User: The target is a putative antitoxin of the TIGR02293 family from Bacteroidota: MKSSYPSKENLDFVNDAPTMYYSGNAAIPLNDLTSIQKMQIIKNGISKSYLETLKKATSLDYDSLADALSVTRATLINKKGAQKFSDQISEKIVSLADLYSFGYEVFEDKENFNKWMFLPNQALGGLAPFDIIDNYYGKEEVRNLIGRIAYGVYS

The starting design is a 67-residue minibinder: SVEEMREEIKSLNEQLMDYAEKSGNAKMFFAAWLIPIYFENVDDEETQKEEIALLKKELEKAKAASQ

Predicted complex (target, then binder):
């Protein structure tokens, strides 16, 4: 492990917060952020209150959310308000939010996308997309499938 | 004050996320979801004032689109 981790000031995008938030008077969506921008969000940590807003938006219950994040239900419930999850759990939360953001943009119908995530899918060997998003490779496969739907008219 | 502006930013963000969710605007919802995270470590009042102005503008757009 290298110990030359920058301690500060090399993270200029904290000072570039307005740049991250606007592109011609519009806030920048999550899935349009760079990997480095997402990494900074993860290192800041995701609070319980932000998890709850994601839970409401996706209509997932705590059992489903725990499954998707590969954590116990108790791990999610025992945090309160502004208390932050670990970097590892925060990464999983951002990764899940990124996938759902992309799916909602492509489907343009939140309820239809939410249902689709639980429907058995032949492209996934009969598994539902939700069954395989508990890990990086499963999320990648589901993201690719969503992408093929976005380009289905042209391919 | 910085603390008062942070509370205003949080309130505006919650309103914006609510409108974005109800109107089905996923891009705005997830953009707004990130905003308070960036401002947790910002002490610069000028930057906070600019963000409040942006949030008010985005909120007005969201309200107009929901009519």
């Amino acid at each position: 492990m290298k110990s030359s981790y920058p301690s500060k000031e090399n993270l200029d995008f904290v000072n570039d917060a307005p740049t991250m938030y606007y592109s011609g008077n519009a806030a920048i969506p999550l899935n349009d952020l760079t990997s480095i921008q997402k990494m900074q969000i993860i290192k800041n940590g995701i609070s319980k209150s932000y998890l709850e807003t994601l839970k409401k938006a996706t209509s997932l219950d705590y059992d489903s959310l725990a499954d998707a994040l590969s954590v116990t239900r108790a791990t999610l419930i025992n945090k309160k308000g502004a208390q932050k999850f670990s970097d590892q759990i925060s990464e999983k939360i951002v990764s899940l939010a990124d996938l759902y953001s992309f799916g909602y943009e492509v489907f343009e119908d939140k309820e239809n996308f939410n249902k689709w995530m639980f429907l058995p899918n032949q492209a996934l060997g009969g598994l539902a997309p939700f069954d395989i998003i508990d890990n990086y490779y499963g999320k990648e496969e589901v993201r690719n499938l969503i992408g093929r739907i976005a380009y289905g008219v042209y391919s | 004050s910085v603390e008062e502006m942070r509370e205003e930013i949080k309130s505006l963000n919650e309103q914006l996320m609510d409108y974005a969710e109800k109107s089905g605007n996923a891009k705005m919802f997830f953009a707004a979801w990130l905003i308070p995270i960036y401002f947790e470590n910002v002490d610069d009042e000028e930057t906070q004032k600019e963000e409040i102005a942006l949030l008010k503008k985005e909120l007005e757009k969201a309200k107009a689109a929901s009519q």

How does it sit on the target?

Expert: Mostly through its second helix. Binder Phe30 lies against target Leu30, Leu54, Ala97, Ser101 and Tyr104, binder Trp33 hydrogen-bonds to the backbone of target Tyr50, and binder Leu34, Ile37 and Tyr38 gather around target Ile41. Salt bridges join binder Glu21 to target Lys56 and Lys110, and binder Glu40 to target Lys84. All structures and outcomes here are computed predictions, not measurements.

User: Is E40Y with K57L expected to increase affinity?

Expert: No; a large decrease is expected. Binder Glu40 pairs with target Lys84 and hydrogen-bonds to Asn44, while binder Lys57 touches target Asn25. Both charges disappear, and the variant has no reliable placement. Either substitution could be responsible.

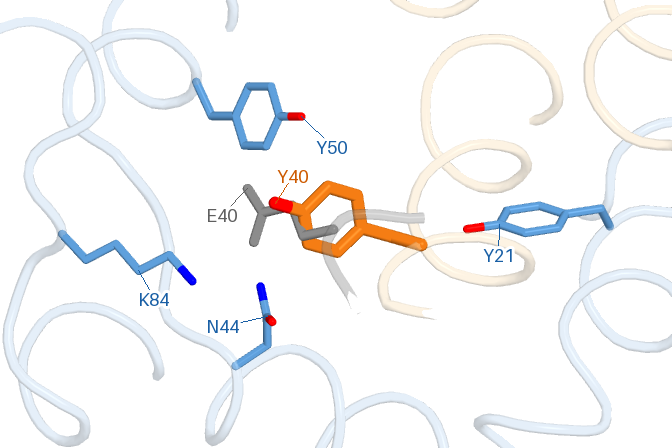
E40Y overlaid on the parent pose near target Asn44 and Lys84, with the old side chain gray, the new orange and target residues blue. Dashes in these pictures mark polar contacts in a single prediction; the text follows the consensus of the predictions, so the two can differ.

User: Is the binder improved by I35V?

Expert: It appears not; predicted binding worsens. Binder Ile35 has no consistent target contact and the valine variant's pose is uncertain, so contacts don't explain this.

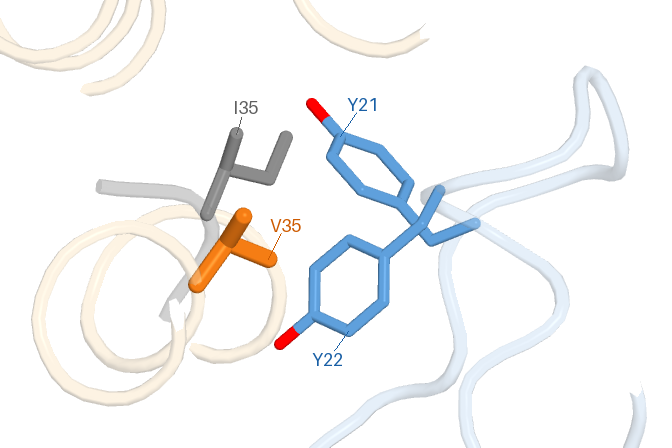
I35V near target Tyr21 and Tyr22.

User: Does the variant with L34F and Y38T bind less well than the parent sequence?

Expert: Yes, far less well in the prediction. Binder Leu34 meets target Leu30, Leu33 and Ile41, and binder Tyr38 meets target Met20, Tyr21 and Ile41. No clear pose emerges afterwards. Phenylalanine may crowd this patch, or threonine may cover too little of it.

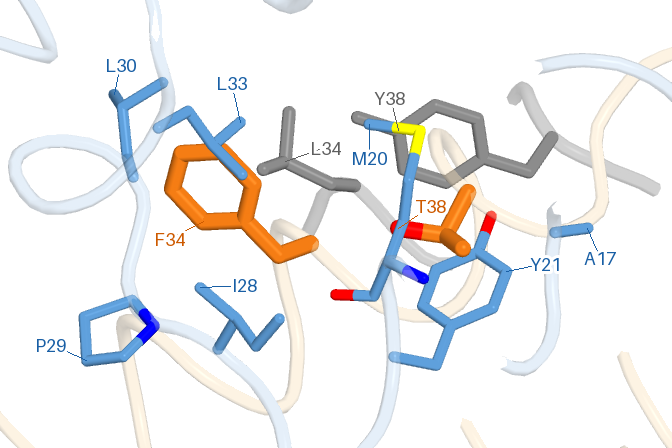
L34F and Y38T overlaid on the parent pose near target Met20, Tyr21, Leu30 and Leu33.

User: Will E21D let the binder engage more strongly?

Expert: No, much less strongly, as modelled, and without a dependable pose. Aspartate keeps the charge of binder Glu21 but is a carbon shorter, so it may struggle to reach target Lys56 and Lys110.

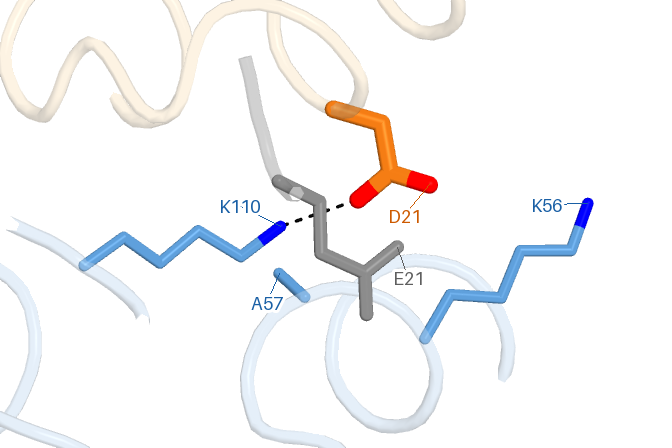
E21D near target Lys56 and Lys110.

User: Should D18E with A26Q raise affinity?

Expert: No; a decrease is expected. Binder Asp18 only grazes target Lys56, while binder Ala26 sits against target Tyr104. Glutamine may be too bulky there, but the variant's placement is unclear and neither substitution is tested alone.

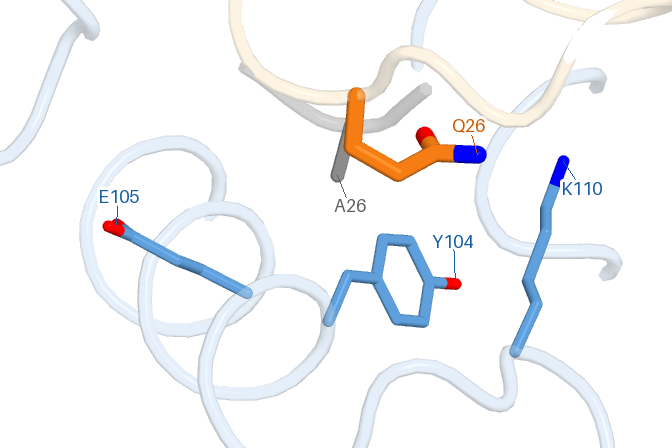
A26Q near target Tyr104 and Glu105.

User: Is the binder improved by S23L with I35K?

Expert: It appears so, with a large predicted gain. Binder position 23 has no lasting target contact before or after, whereas Lys35 donates a hydrogen bond to the backbone of target Leu30, which isoleucine's side chain cannot do.

The pose also shifts. Binder Tyr38 gains target Gln37 and Gln40, and binder Trp33 trades its hydrogen bond to target Thr53 for packing. Binder Phe30 leaves target Leu30, and binder Ala31 leaves target Ala27. The credit cannot be divided, and both substitutions enter the parent sequence.

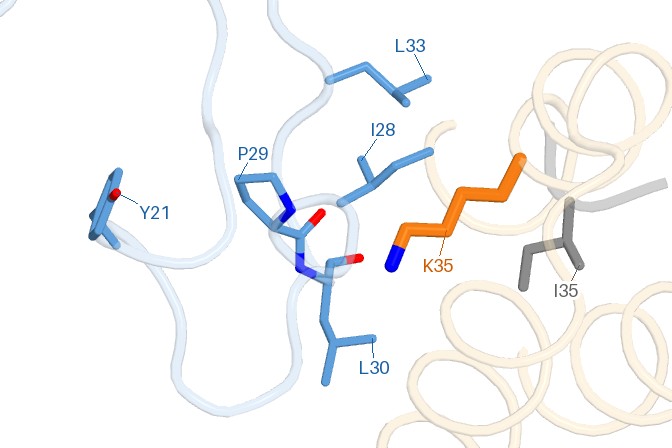
I35K near target Pro29, Leu30 and Leu33.

User: Does the A31T variant bind less well than this parent?

Expert: No, it is predicted to bind better, and is carried forward. Binder Ala31 touches target Asn31, while Thr31 rests on target Asp32 and hydrogen-bonds to its backbone. A small polar side chain seems to suit this loop. Binder Ala26 also gains packing and a backbone hydrogen bond with target Glu105.

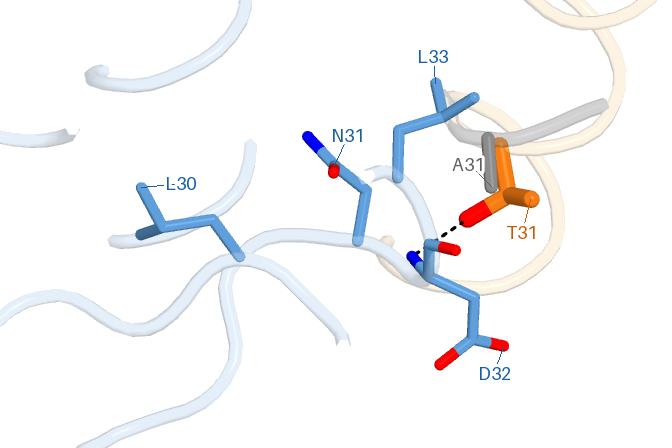
A31T near target Asn31 and Asp32.

User: Will F30W make the binder engage more strongly?

Expert: No, far less strongly, according to the prediction. Like binder Phe30, tryptophan contacts target Leu54, Ala97 and Ser101, but it exchanges Tyr104 for Ala57. Binder Phe29 gains target Thr53, while binder Trp33 loses target Leu54. The larger ring may disturb how its neighbours fit.

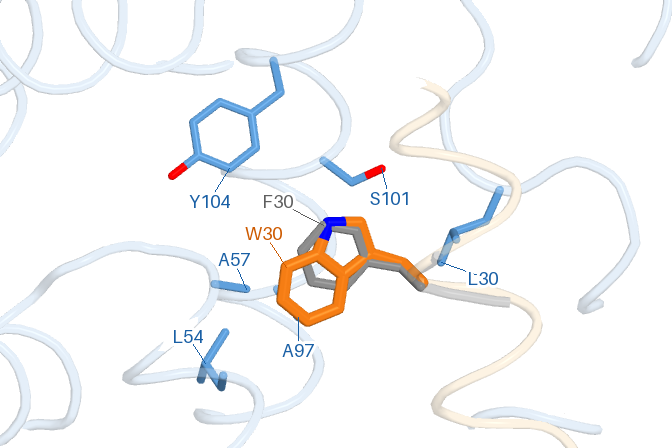
F30W among target Leu54, Ala57, Ala97 and Tyr104.

User: Is F30L expected to increase affinity?

Expert: No; a large drop is expected, with no well-defined pose. Leucine is still hydrophobic, but probably cannot span the surface from target Leu54 to Tyr104 as the flat ring of binder Phe30 does.

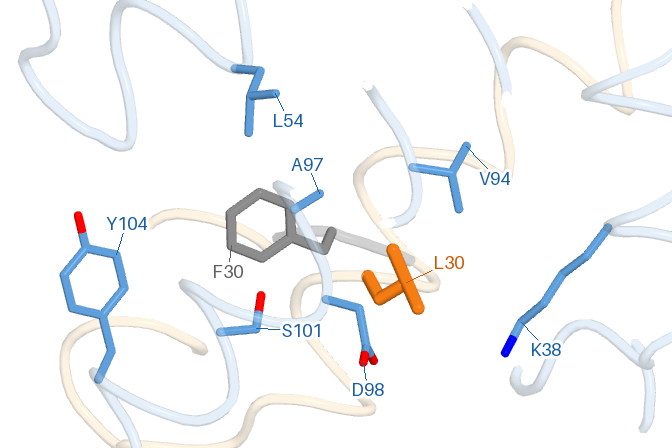
F30L among target Leu54, Ala97 and Tyr104.

User: Do Y38R and E40D together improve the binder?

Expert: It appears not; predicted binding is much worse and the pose unresolved. Binder Tyr38 covers target Gln37, Gln40 and Ile41, which may suit a ring better than a flexible, charged arginine. Shortening binder Glu40 could also strain its links to target Asn44 and Lys84. The effects cannot be separated.

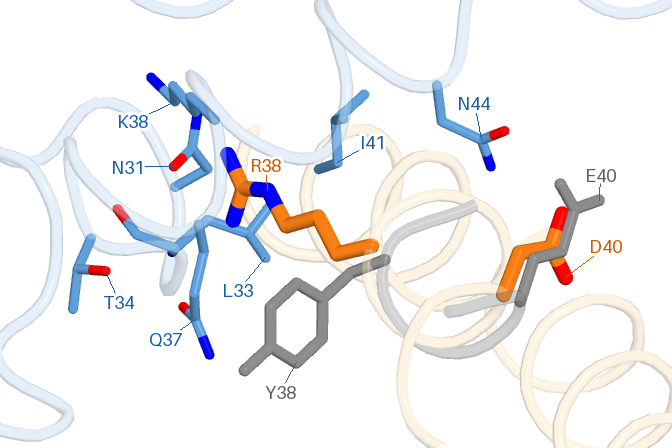
Y38R and E40D overlaid on the parent pose near target Gln37, Ile41 and Asn44.

User: Does the variant with M17D and N25E bind less well than the parent sequence?

Expert: Yes, much less well, as computed. Binder Met17 only brushes target Thr53, as binder Asn25 does target Glu105, and the variant cannot be placed reliably. Such marginal contacts don't explain the loss.

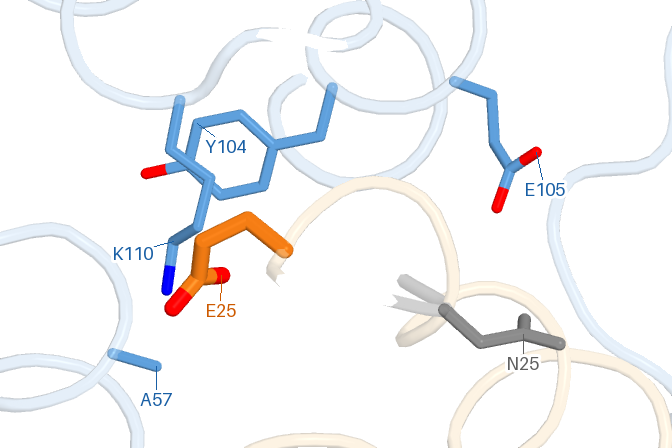
N25E overlaid on the parent pose near target Tyr104 and Glu105.

User: Will W33I strengthen the binder's hold?

Expert: No, a far weaker hold is predicted, with no settled pose. Binder Trp33 lies against target Tyr50, Thr53, Leu54, Ile93 and Ala97, and hydrogen-bonds to the Tyr50 backbone. Isoleucine lacks both the broad ring and its NH donor, which probably explains the drop.

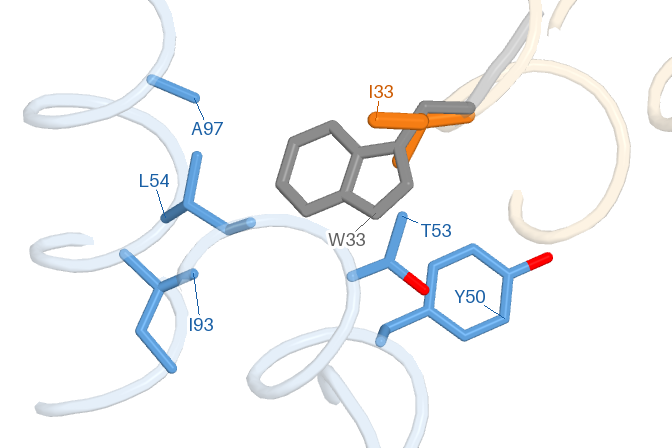
W33I overlaid on the parent pose among target Tyr50, Leu54 and Ile93.

User: Should F30T increase affinity?

Expert: No; a large decrease is expected, and the placement is uncertain. Small, polar threonine probably leaves bare much of what binder Phe30 covers on target Leu54, Ala97, Ser101 and Tyr104.

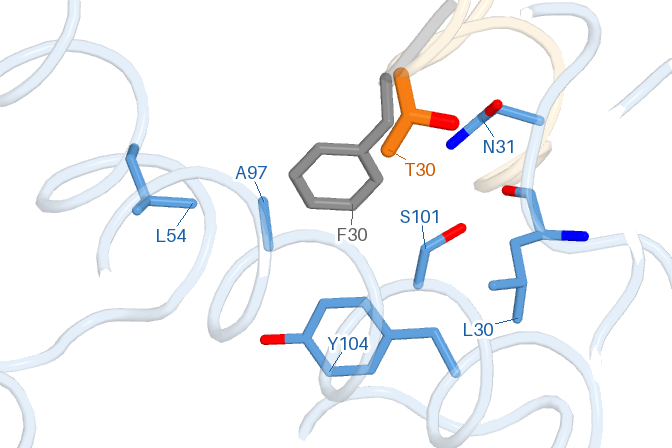
F30T overlaid on the parent pose near target Leu54, Ser101 and Tyr104.

User: Is the binder improved by P36A?

Expert: It appears so; predicted binding improves, and P36A joins the parent sequence. Binder Pro36 hardly reaches target Tyr50, whereas alanine packs against it. Binder Thr31 and Leu34 gain target Asn31, and binder Ile37 moves from target Asn44 to Ile46. Hydrogen bonds from binder Ala26 to target Glu105 and binder Glu40 to target Asn44 are lost. Alanine restores the backbone NH that proline lacks, plausibly allowing a more regular helix.

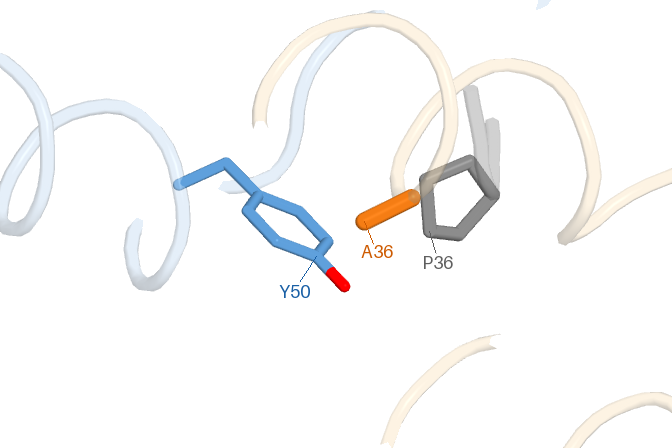
P36A beside target Tyr50.

User: Does the F29G variant bind less well than this parent?

Expert: Yes, far less well in the prediction. Binder Phe29 rests on target Ala57, and glycine keeps no stable contact. Binder Tyr38 gains target Leu33, but binder Lys27 leaves target Pro29, binder Thr31 loses its hydrogen bond to target Asp32, and binder Glu40 its salt bridge to target Lys84. Glycine's flexibility may also loosen the helix.

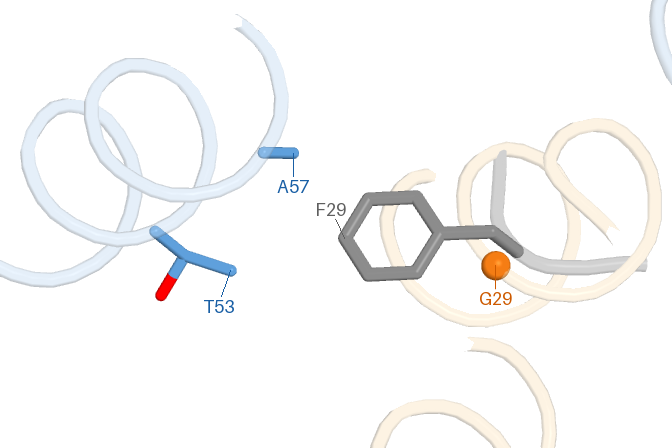
F29G near target Thr53 and Ala57.

User: Will Y38W let the binder engage more strongly?

Expert: No, less strongly, as modelled. Tryptophan still covers target Gln37, Gln40 and Ile41 but loses tyrosine's hydrogen bond to Gln40. Binder Thr31 also parts from target Asp32, and binder Leu34 from target Asn31. Tyrosine's size and hydroxyl seem the better match.

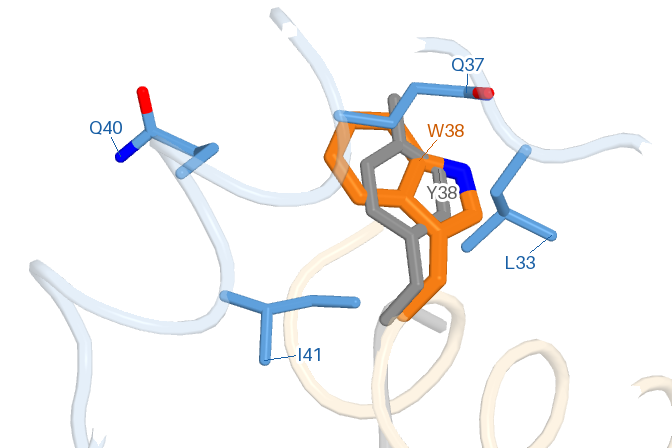
Y38W near target Gln37, Gln40 and Ile41.

User: Which design is best overall?

Expert: The one carrying S23L, A31T, I35K and P36A, predicted to bind far better than the start: SVEEMREEIKSLNEQLMDYAEKLGNAKMFFTAWLKAIYFENVDDEETQKEEIALLKKELEKAKAASQ

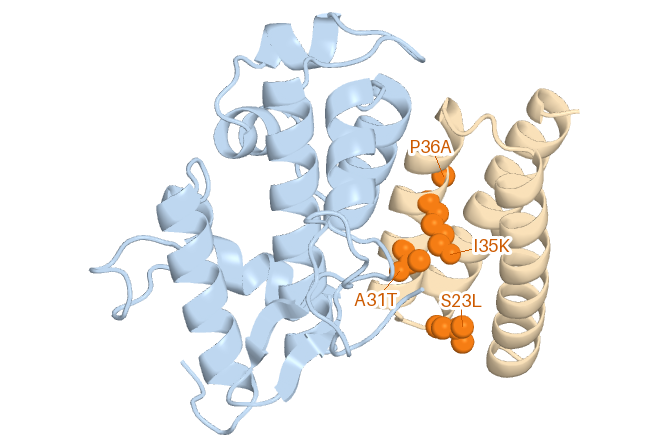
The final complex, with the target pale blue, the binder pale orange and the changed side chains as orange spheres.

User: What does this target want from a binder?

Expert: The predictions favor a helix with closely fitted aromatics: binder Phe30 between target Leu54 and Tyr104, Trp33 bonded to the backbone of target Tyr50, Phe29 on target Ala57, and Tyr38 at target Gln40. Binder Leu34 and Ile37 add aliphatic packing on target Ile41.

Around that core, they favor binder Thr31 at the backbone of target Asp32, Ala36 against target Tyr50, and glutamates at binder positions 21 and 40 reaching target Lys110 and Lys84, though Glu40 is never changed alone. Binder Leu23 and Lys35 are supported only as a pair, and Lys35 ends up against target Leu33 without its earlier hydrogen bond.

They disfavor resizing the binder's interface aromatics, shortening its salt-bridging glutamates, and having proline at 36 or glycine at 29 in the binding helix.